The starting design is a 93-residue minibinder of three helices, set against a (2Fe-2S)-binding protein from Niabella. The target sequence may represent just one domain of that protein. All structures and effects on binding described here are computed, not measured.

Target sequence: MNKQREWHLIALHPNELNFNAENLAEIKVAGKHLCIARVKDRLFACTAKCPHAAHPLVNGYVNVQGDIVCALHRYKFNLETGKNTTGEGYPLKTYPVEEREDGWYVGIEKGSWFGF

Starting design: GVSDRTVARIKEVLDDYQDAQDDAIDELYDDPDLPRVAAAQNDFIEVYDRLMRALRRDGDPRRVRRALRAVRRAFRQFMRVYRRALRAKRARQ

Here is the predicted structure of the unmutated complex.
Amino acid sequence: MNKQREWHLIALHPNELNFNAENLAEIKVAGKHLCIARVKDRLFACTAKCPHAAHPLVNGYVNVQGDIVCALHRYKFNLETGKNTTGEGYPLKTYPVEEREDGWYVGIEKGSWFGF
Amino acid sequence: GVSDRTVARIKEVLDDYQDAQDDAIDELYDDPDLPRVAAAQNDFIEVYDRLMRALRRDGDPRRVRRALRAVRRAFRQFMRVYRRALRAKRARQ
Repeated sequence: MNKQREWHLIALHPNELNFNAENLAEIKVAGKHLCIARVKDRLFACTAKCPHAAHPLVNGYVNVQGDIVCALHRYKFNLETGKNTTGEGYPLKTYPVEEREDGWYVGIEKGSWFGF
Repeated sequence: GVSDRTVARIKEVLDDYQDAQDDAIDELYDDPDLPRVAAAQNDFIEVYDRLMRALRRDGDPRRVRRALRAVRRAFRQFMRVYRRALRAKRARQ
């Protein structure tokens, strides 16, 4: 991976994100639709839709192991790594989140598709 | 087994596909053609699973090469579906 990250402010405080009852919120930043998960005092970011059938991950939940679970087919993904924890299945795209002195930031890669 | 160089090329192709899939979700977020692109995603996942199985079996070079060709073909098909959907979206604007 030779891509560089750009950091984008997503909230001054986590309460600015419109979390649902499952502590999931969907935002748009830098042209990307992201699902944000709040787990205790941490925020995690992933792509908004499941890679299997593009079902919105915001409609899912975070299980007791800390994995995000898609509501449609119950695929489970580690929120830090994107690893599919239901097996060796296709992974979820994740984005790093940092708490800084002036707010919360998400890191988004500056890349292009292969051959485009 | 499979060489480190081959593993690196596989990771590169899969990373490139993941970037393309992510871009398609964003560009077509509410578009009526997203389900058609999602179907191409499912087709890619099937060949991805075949590649992962080939790698687990001590990486028979022939099996891995065939699986990687299938992954590349599925990637090209995904891109055709995505570009067609993008053209249709832009024609509606």

The binder's first helix lays its aspartates against target Lys3, Lys32 and Lys93, and the following loop reaches Glu26, His33 and Lys49. The second helix runs along two target loops, one carrying Pro51 to Ala54 and the other Glu88 to Tyr90. The third helix touches target Trp113. Each step changes the working design, meaning the best so far, and is compared with it.

Step 1 combines D15K, D23Q and D26V in the first helix. Binder Asp15 has no steady contact, while Asp23 and Asp26 both form salt bridges with target Lys32. Asp23 also touches target Trp113, and Asp26 hydrogen-bonds to the His33 backbone. The variant ranks far lower and has no reliable placement on the target. Removing two negative charges beside Lys32 is a plausible cause, though the three swaps cannot be separated.

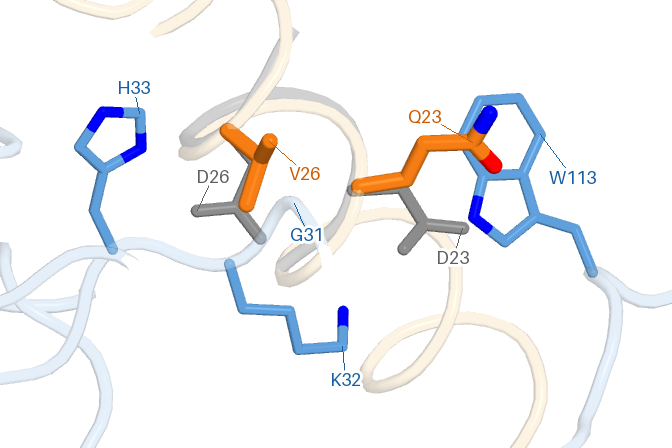
D26V and D23Q, overlaid on the earlier design's pose near target Lys32, His33 and Trp113, with old side chains gray, new ones orange and target residues blue. Here and below, any dashes link polar atoms that lie close in one sampled model; the discussion ignores those that don't recur across predictions.

Step 2 is Y82M, at a third-helix tyrosine with no steady target contact. The swap is predicted to weaken binding. Met82 reaches target Phe114, and the first helix gains contacts with Trp113 and Phe114, but binder Gln21 loses target Pro51 and binder Tyr29 no longer rests against Glu26. The gains at one edge may not make up for the losses elsewhere.

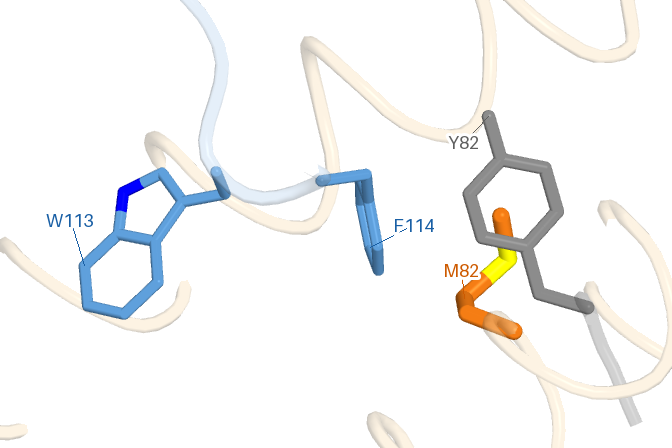
Y82M beside target Trp113 and Phe114.

Step 3 brings together Q18I, A24F and R56K. Binder Gln18 lies against target Lys93, Ala24 has no steady partner, and Arg56 forms a salt bridge with target Glu88. Predicted binding is much weaker, and the binding geometry becomes uncertain. Losing a polar group at 18 or adding bulk at 24 could be responsible, but neither is tested alone.

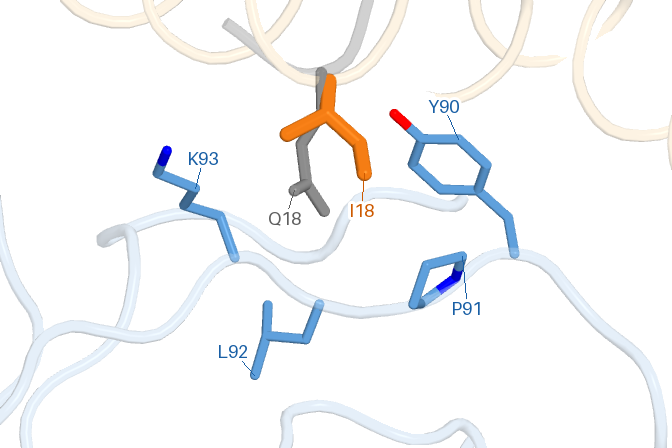
Q18I near target Tyr90, Pro91 and Lys93.

Step 4, L14H, replaces a first-helix leucine that only grazes target Tyr90. This design ranks far lower, with no dependable pose. So light a contact does not explain the drop. Leucine may support the binder's own helical bundle in a way that the more polar histidine cannot.

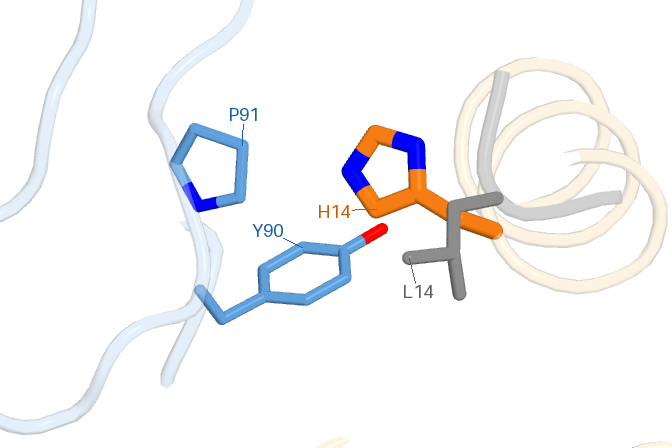
L14H near target Tyr90 and Pro91.

In step 5, Q41T shortens a second-helix glutamine that hydrogen-bonds to the backbone of target Pro51. The ranking is essentially unchanged. Thr41 just brushes Pro51, and binder Leu14 settles against target Tyr90. The hydrogen bond appears dispensable, and the swap is not kept.

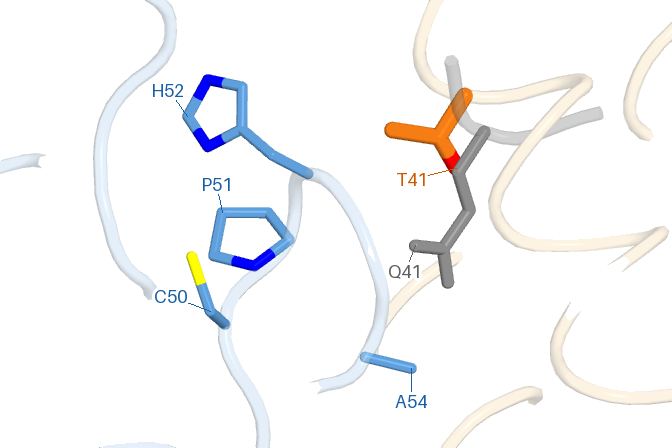
Q41T beside target Pro51, His52 and Ala54.

Step 6 makes the swap I25D in the first helix, where the isoleucine rests on target Lys49. The model predicts far weaker binding and cannot place the binder with confidence. Aspartate might seem a natural partner for lysine, but much of a lysine side chain is hydrocarbon. Isoleucine probably covers that part, whereas a short, charged side chain would be costly to bury there.

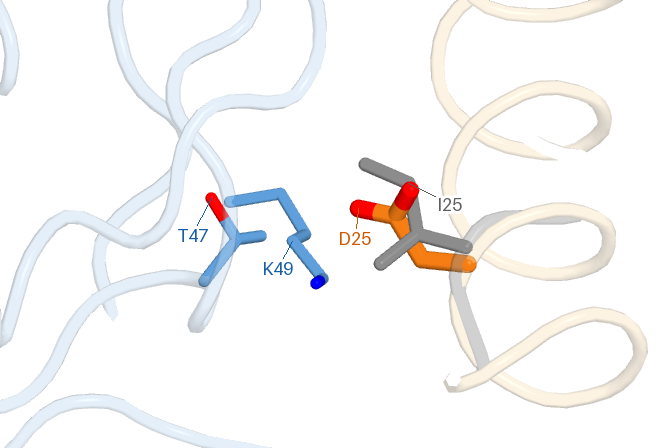
I25D near target Thr47 and Lys49.

Step 7, F44Y, adds a hydroxyl to the second-helix ring that sits against target Tyr90. The variant ranks far higher and becomes the working design. Tyr44 keeps the ring contact while the first helix finds different partners. Binder Gln18 now lies against target Tyr90 and hydrogen-bonds to the Pro91 backbone, and binder Asp22 touches Lys93. In exchange, binder Tyr17 leaves Tyr90 and Gln21 leaves Pro51. No hydrogen bond from the new hydroxyl to the target is seen, so the benefit may come indirectly, through better seating around Tyr90.

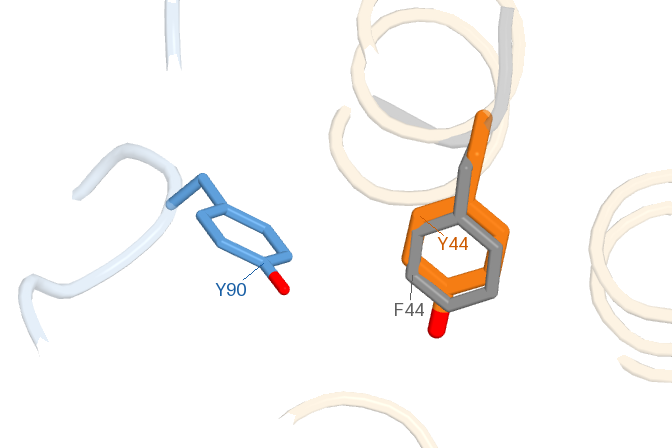
F44Y against target Tyr90.

Step 8 is V13L, at a first-helix position with no steady target contact. Predicted binding stays about level. Leucine finds no partner on the target either, which probably explains the indifference, and Val13 stays.

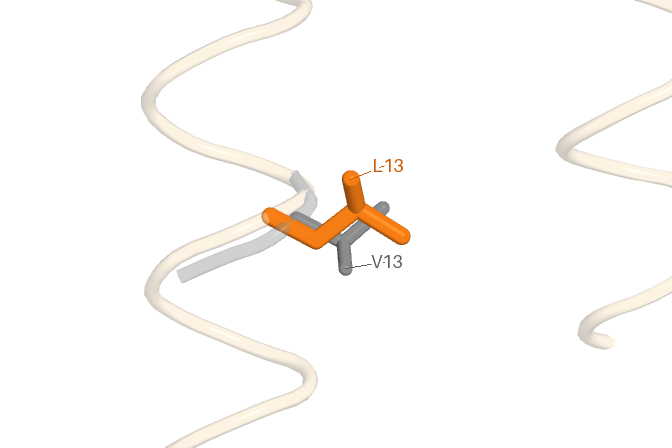
V13L, with no target residue close enough to be drawn.

Step 9 combines D22H, I45M and Y48T. Binder Asp22 hydrogen-bonds to target Thr47 and Tyr95 and touches Lys93. In the second helix, Ile45 meets target Pro51, His52 and Tyr90, while Tyr48 covers Tyr90 and Pro91. Together the swaps rank far lower and leave the pose unresolved. They remove a charge near a lysine and alter two side chains around Tyr90, and either could account for the loss.

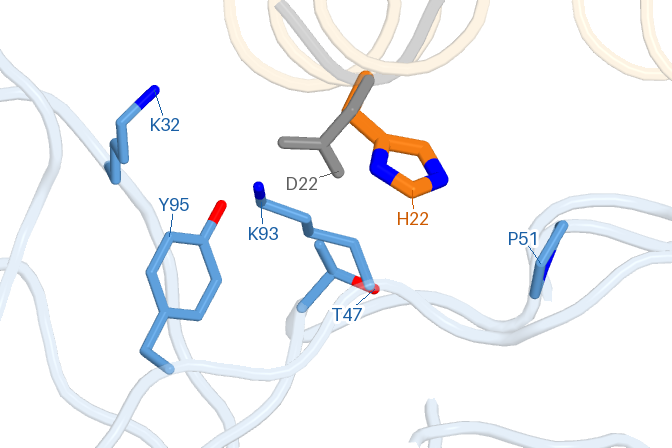
D22H among target Lys32, Thr47, Lys93 and Tyr95.

Step 10 tries Q18L, D22S and L34F. Binder Gln18 contacts target Tyr90 and the Pro91 backbone, Asp22 contacts Thr47, Lys93 and Tyr95, and Leu34 lies against Lys49 and Ala54. Binding is predicted to weaken sharply, and no trustworthy complex emerges. Leucine cannot make glutamine's side-chain hydrogen bonds, serine lacks aspartate's charge, and phenylalanine may crowd its site. Their individual shares are unknown.

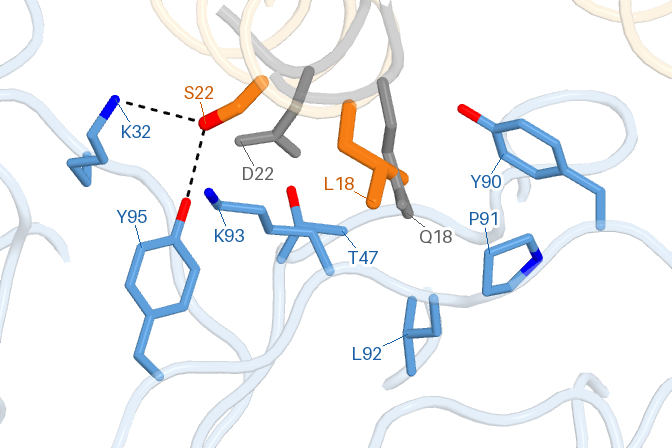
Q18L and D22S near target Thr47, Tyr90, Pro91, Lys93 and Tyr95.

Step 11, Y29N, changes the loop between the first two helices. Binder Tyr29 lies across target Glu26, His33 and Lys49, hydrogen-bonding to Glu26 and, through its own backbone, to Lys49. The design ranks far lower, and its position on the target is uncertain. Asparagine can form hydrogen bonds too, but it likely lacks the reach and broad face needed to span these residues.

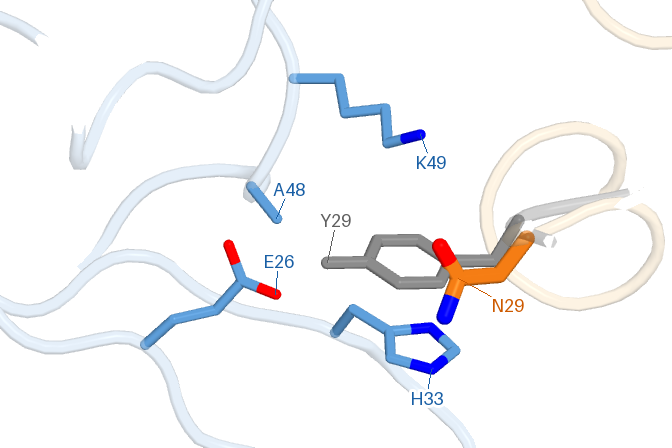
Y29N, overlaid on the earlier design's pose beside target Glu26, His33 and Lys49.

Step 12 reverses a charge with R56E, where the second-helix arginine pairs with target Glu88. The ranking hardly moves. Glu56 makes only glancing contact with Glu88, so the salt bridge seems to add little, perhaps because it is exposed to water. Arg56 is retained.

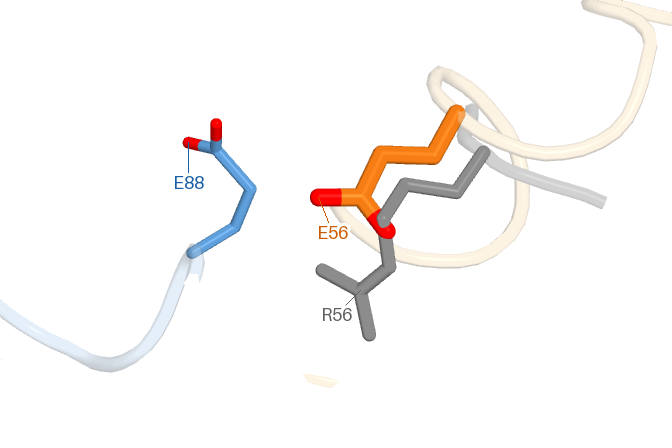
R56E beside target Glu88.

Step 13 is Q41I, replacing a glutamine that in the working design rests against target Pro51. There is no clear change in predicted binding, and the swap is not adopted. Ile41 scarcely reaches Pro51. Binder Gln18 gains contact with target Pro91, while Asp19 loses its salt bridge to Lys93 and Asp22 its hydrogen bonds to Thr47 and Tyr95. Taken with Q41T, this suggests that position 41 is tolerant.

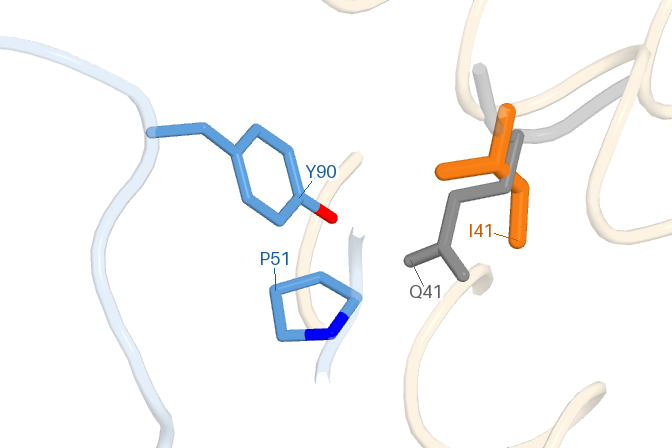
Q41I near target Pro51 and Tyr90.

Step 14 groups D26Q, A38V and Y44V. Binder Asp26 touches target Lys32 and hydrogen-bonds to both the backbone and side chain of His33. Ala38 meets target Ala53, and Tyr44 meets Tyr90. The combination ranks lower. Gln26 keeps the backbone bond and adds one to target Thr47, and Val38 extends to Ala54, but Val44 has no steady target contact. Binder Tyr17 and Gln18 gain contacts around target Tyr90 and Lys93, while Gln21, Asp23 and Asn42 lose polar links to Tyr90, Lys32 and Ala53, respectively. Given step 7, the missing ring at 44 is a likely contributor, though it is not isolated here.

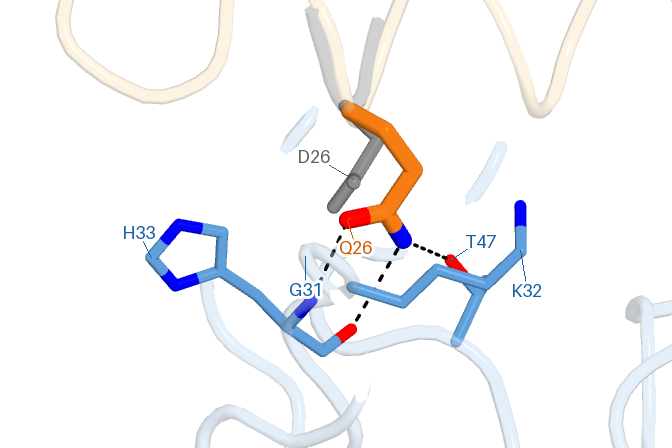
D26Q near target Lys32, His33 and Thr47.

Step 15 makes the swaps D33N and E46D in the second helix and Y82F in the third. None of these binder residues has a steady target contact beforehand. The set is predicted to strengthen binding, and all three swaps enter the working design. Asn33 and Asp46 still have no steady partner, but Phe82 meets target Phe116, and binder Asp16 and Ala20 come against Trp113. Binder Asp22 still touches Thr47 but no longer hydrogen-bonds to it or touches Lys93, and Gln21 loses its bond to Tyr90. A nonpolar ring may suit the target's aromatic tail better than tyrosine or the flexible methionine of step 2, although the gain belongs to the three swaps together.

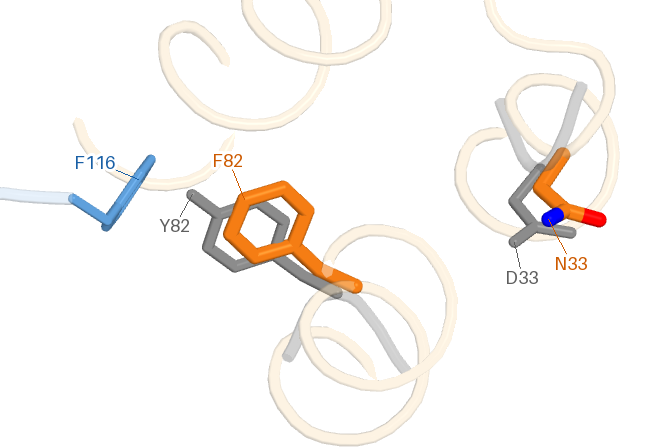
Y82F and D33N, with target Phe116.

Step 16, Y17W, enlarges a first-helix ring that now lies against target Trp113. The variant ranks about the same. Trp17 has no steady target contact, suggesting that this particular ring pairing matters little, and Tyr17 stays.

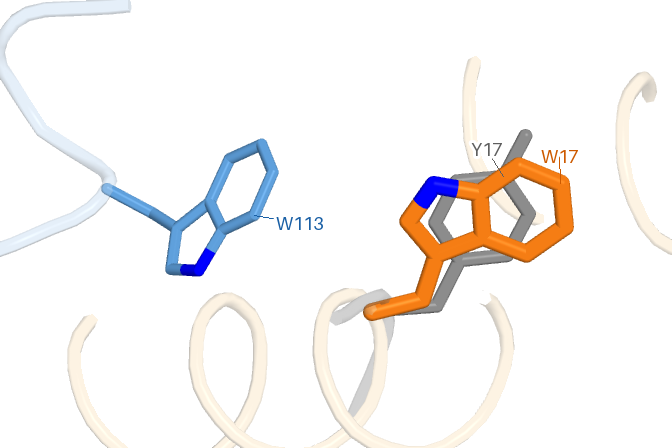
Y17W near target Trp113.

The best design overall comes from step 15 and carries D33N, F44Y, E46D and Y82F. It ranks far higher than the start, and its interface is predicted with confidence.

Final design: GVSDRTVARIKEVLDDYQDAQDDAIDELYDDPNLPRVAAAQNDYIDVYDRLMRALRRDGDPRRVRRALRAVRRAFRQFMRVFRRALRAKRARQ

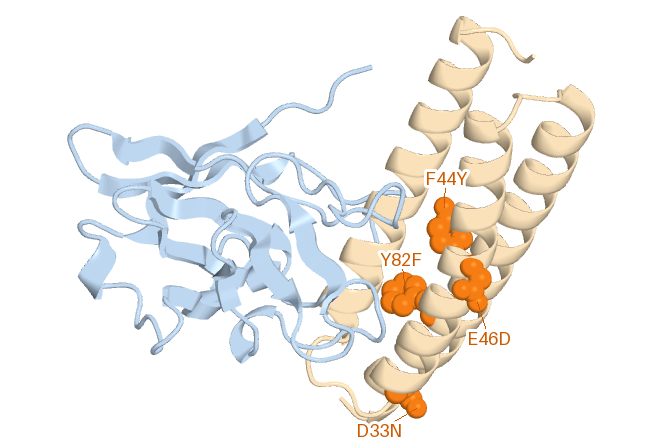
The final complex, with the target pale blue, the binder pale orange and side chains that differ from the start shown as orange spheres.

For this target, the predictions favor a binder with tyrosine at 44 against target Tyr90, flanked by binder Ile45 and Tyr48. They also favor covering target Lys49 with a hydrophobic side chain at 25 and a large aromatic one at 29 that reaches Glu26 and His33. Leucine at 14 is worth keeping despite its slight contact. On evidence from combined swaps only, they favor glutamine at 18 by target Pro91, aspartates at 22, 23 and 26 along the lysine-rich surface around Lys32, and phenylalanine at 82 against Phe116. Binder positions 13, 17, 41 and 56 tolerate the swaps tried. The changes to avoid are aspartate at 25, a small polar residue at 29, histidine at 14, methionine at 82 and, less certainly, stripping rings from around target Tyr90 or negative charge from the first helix.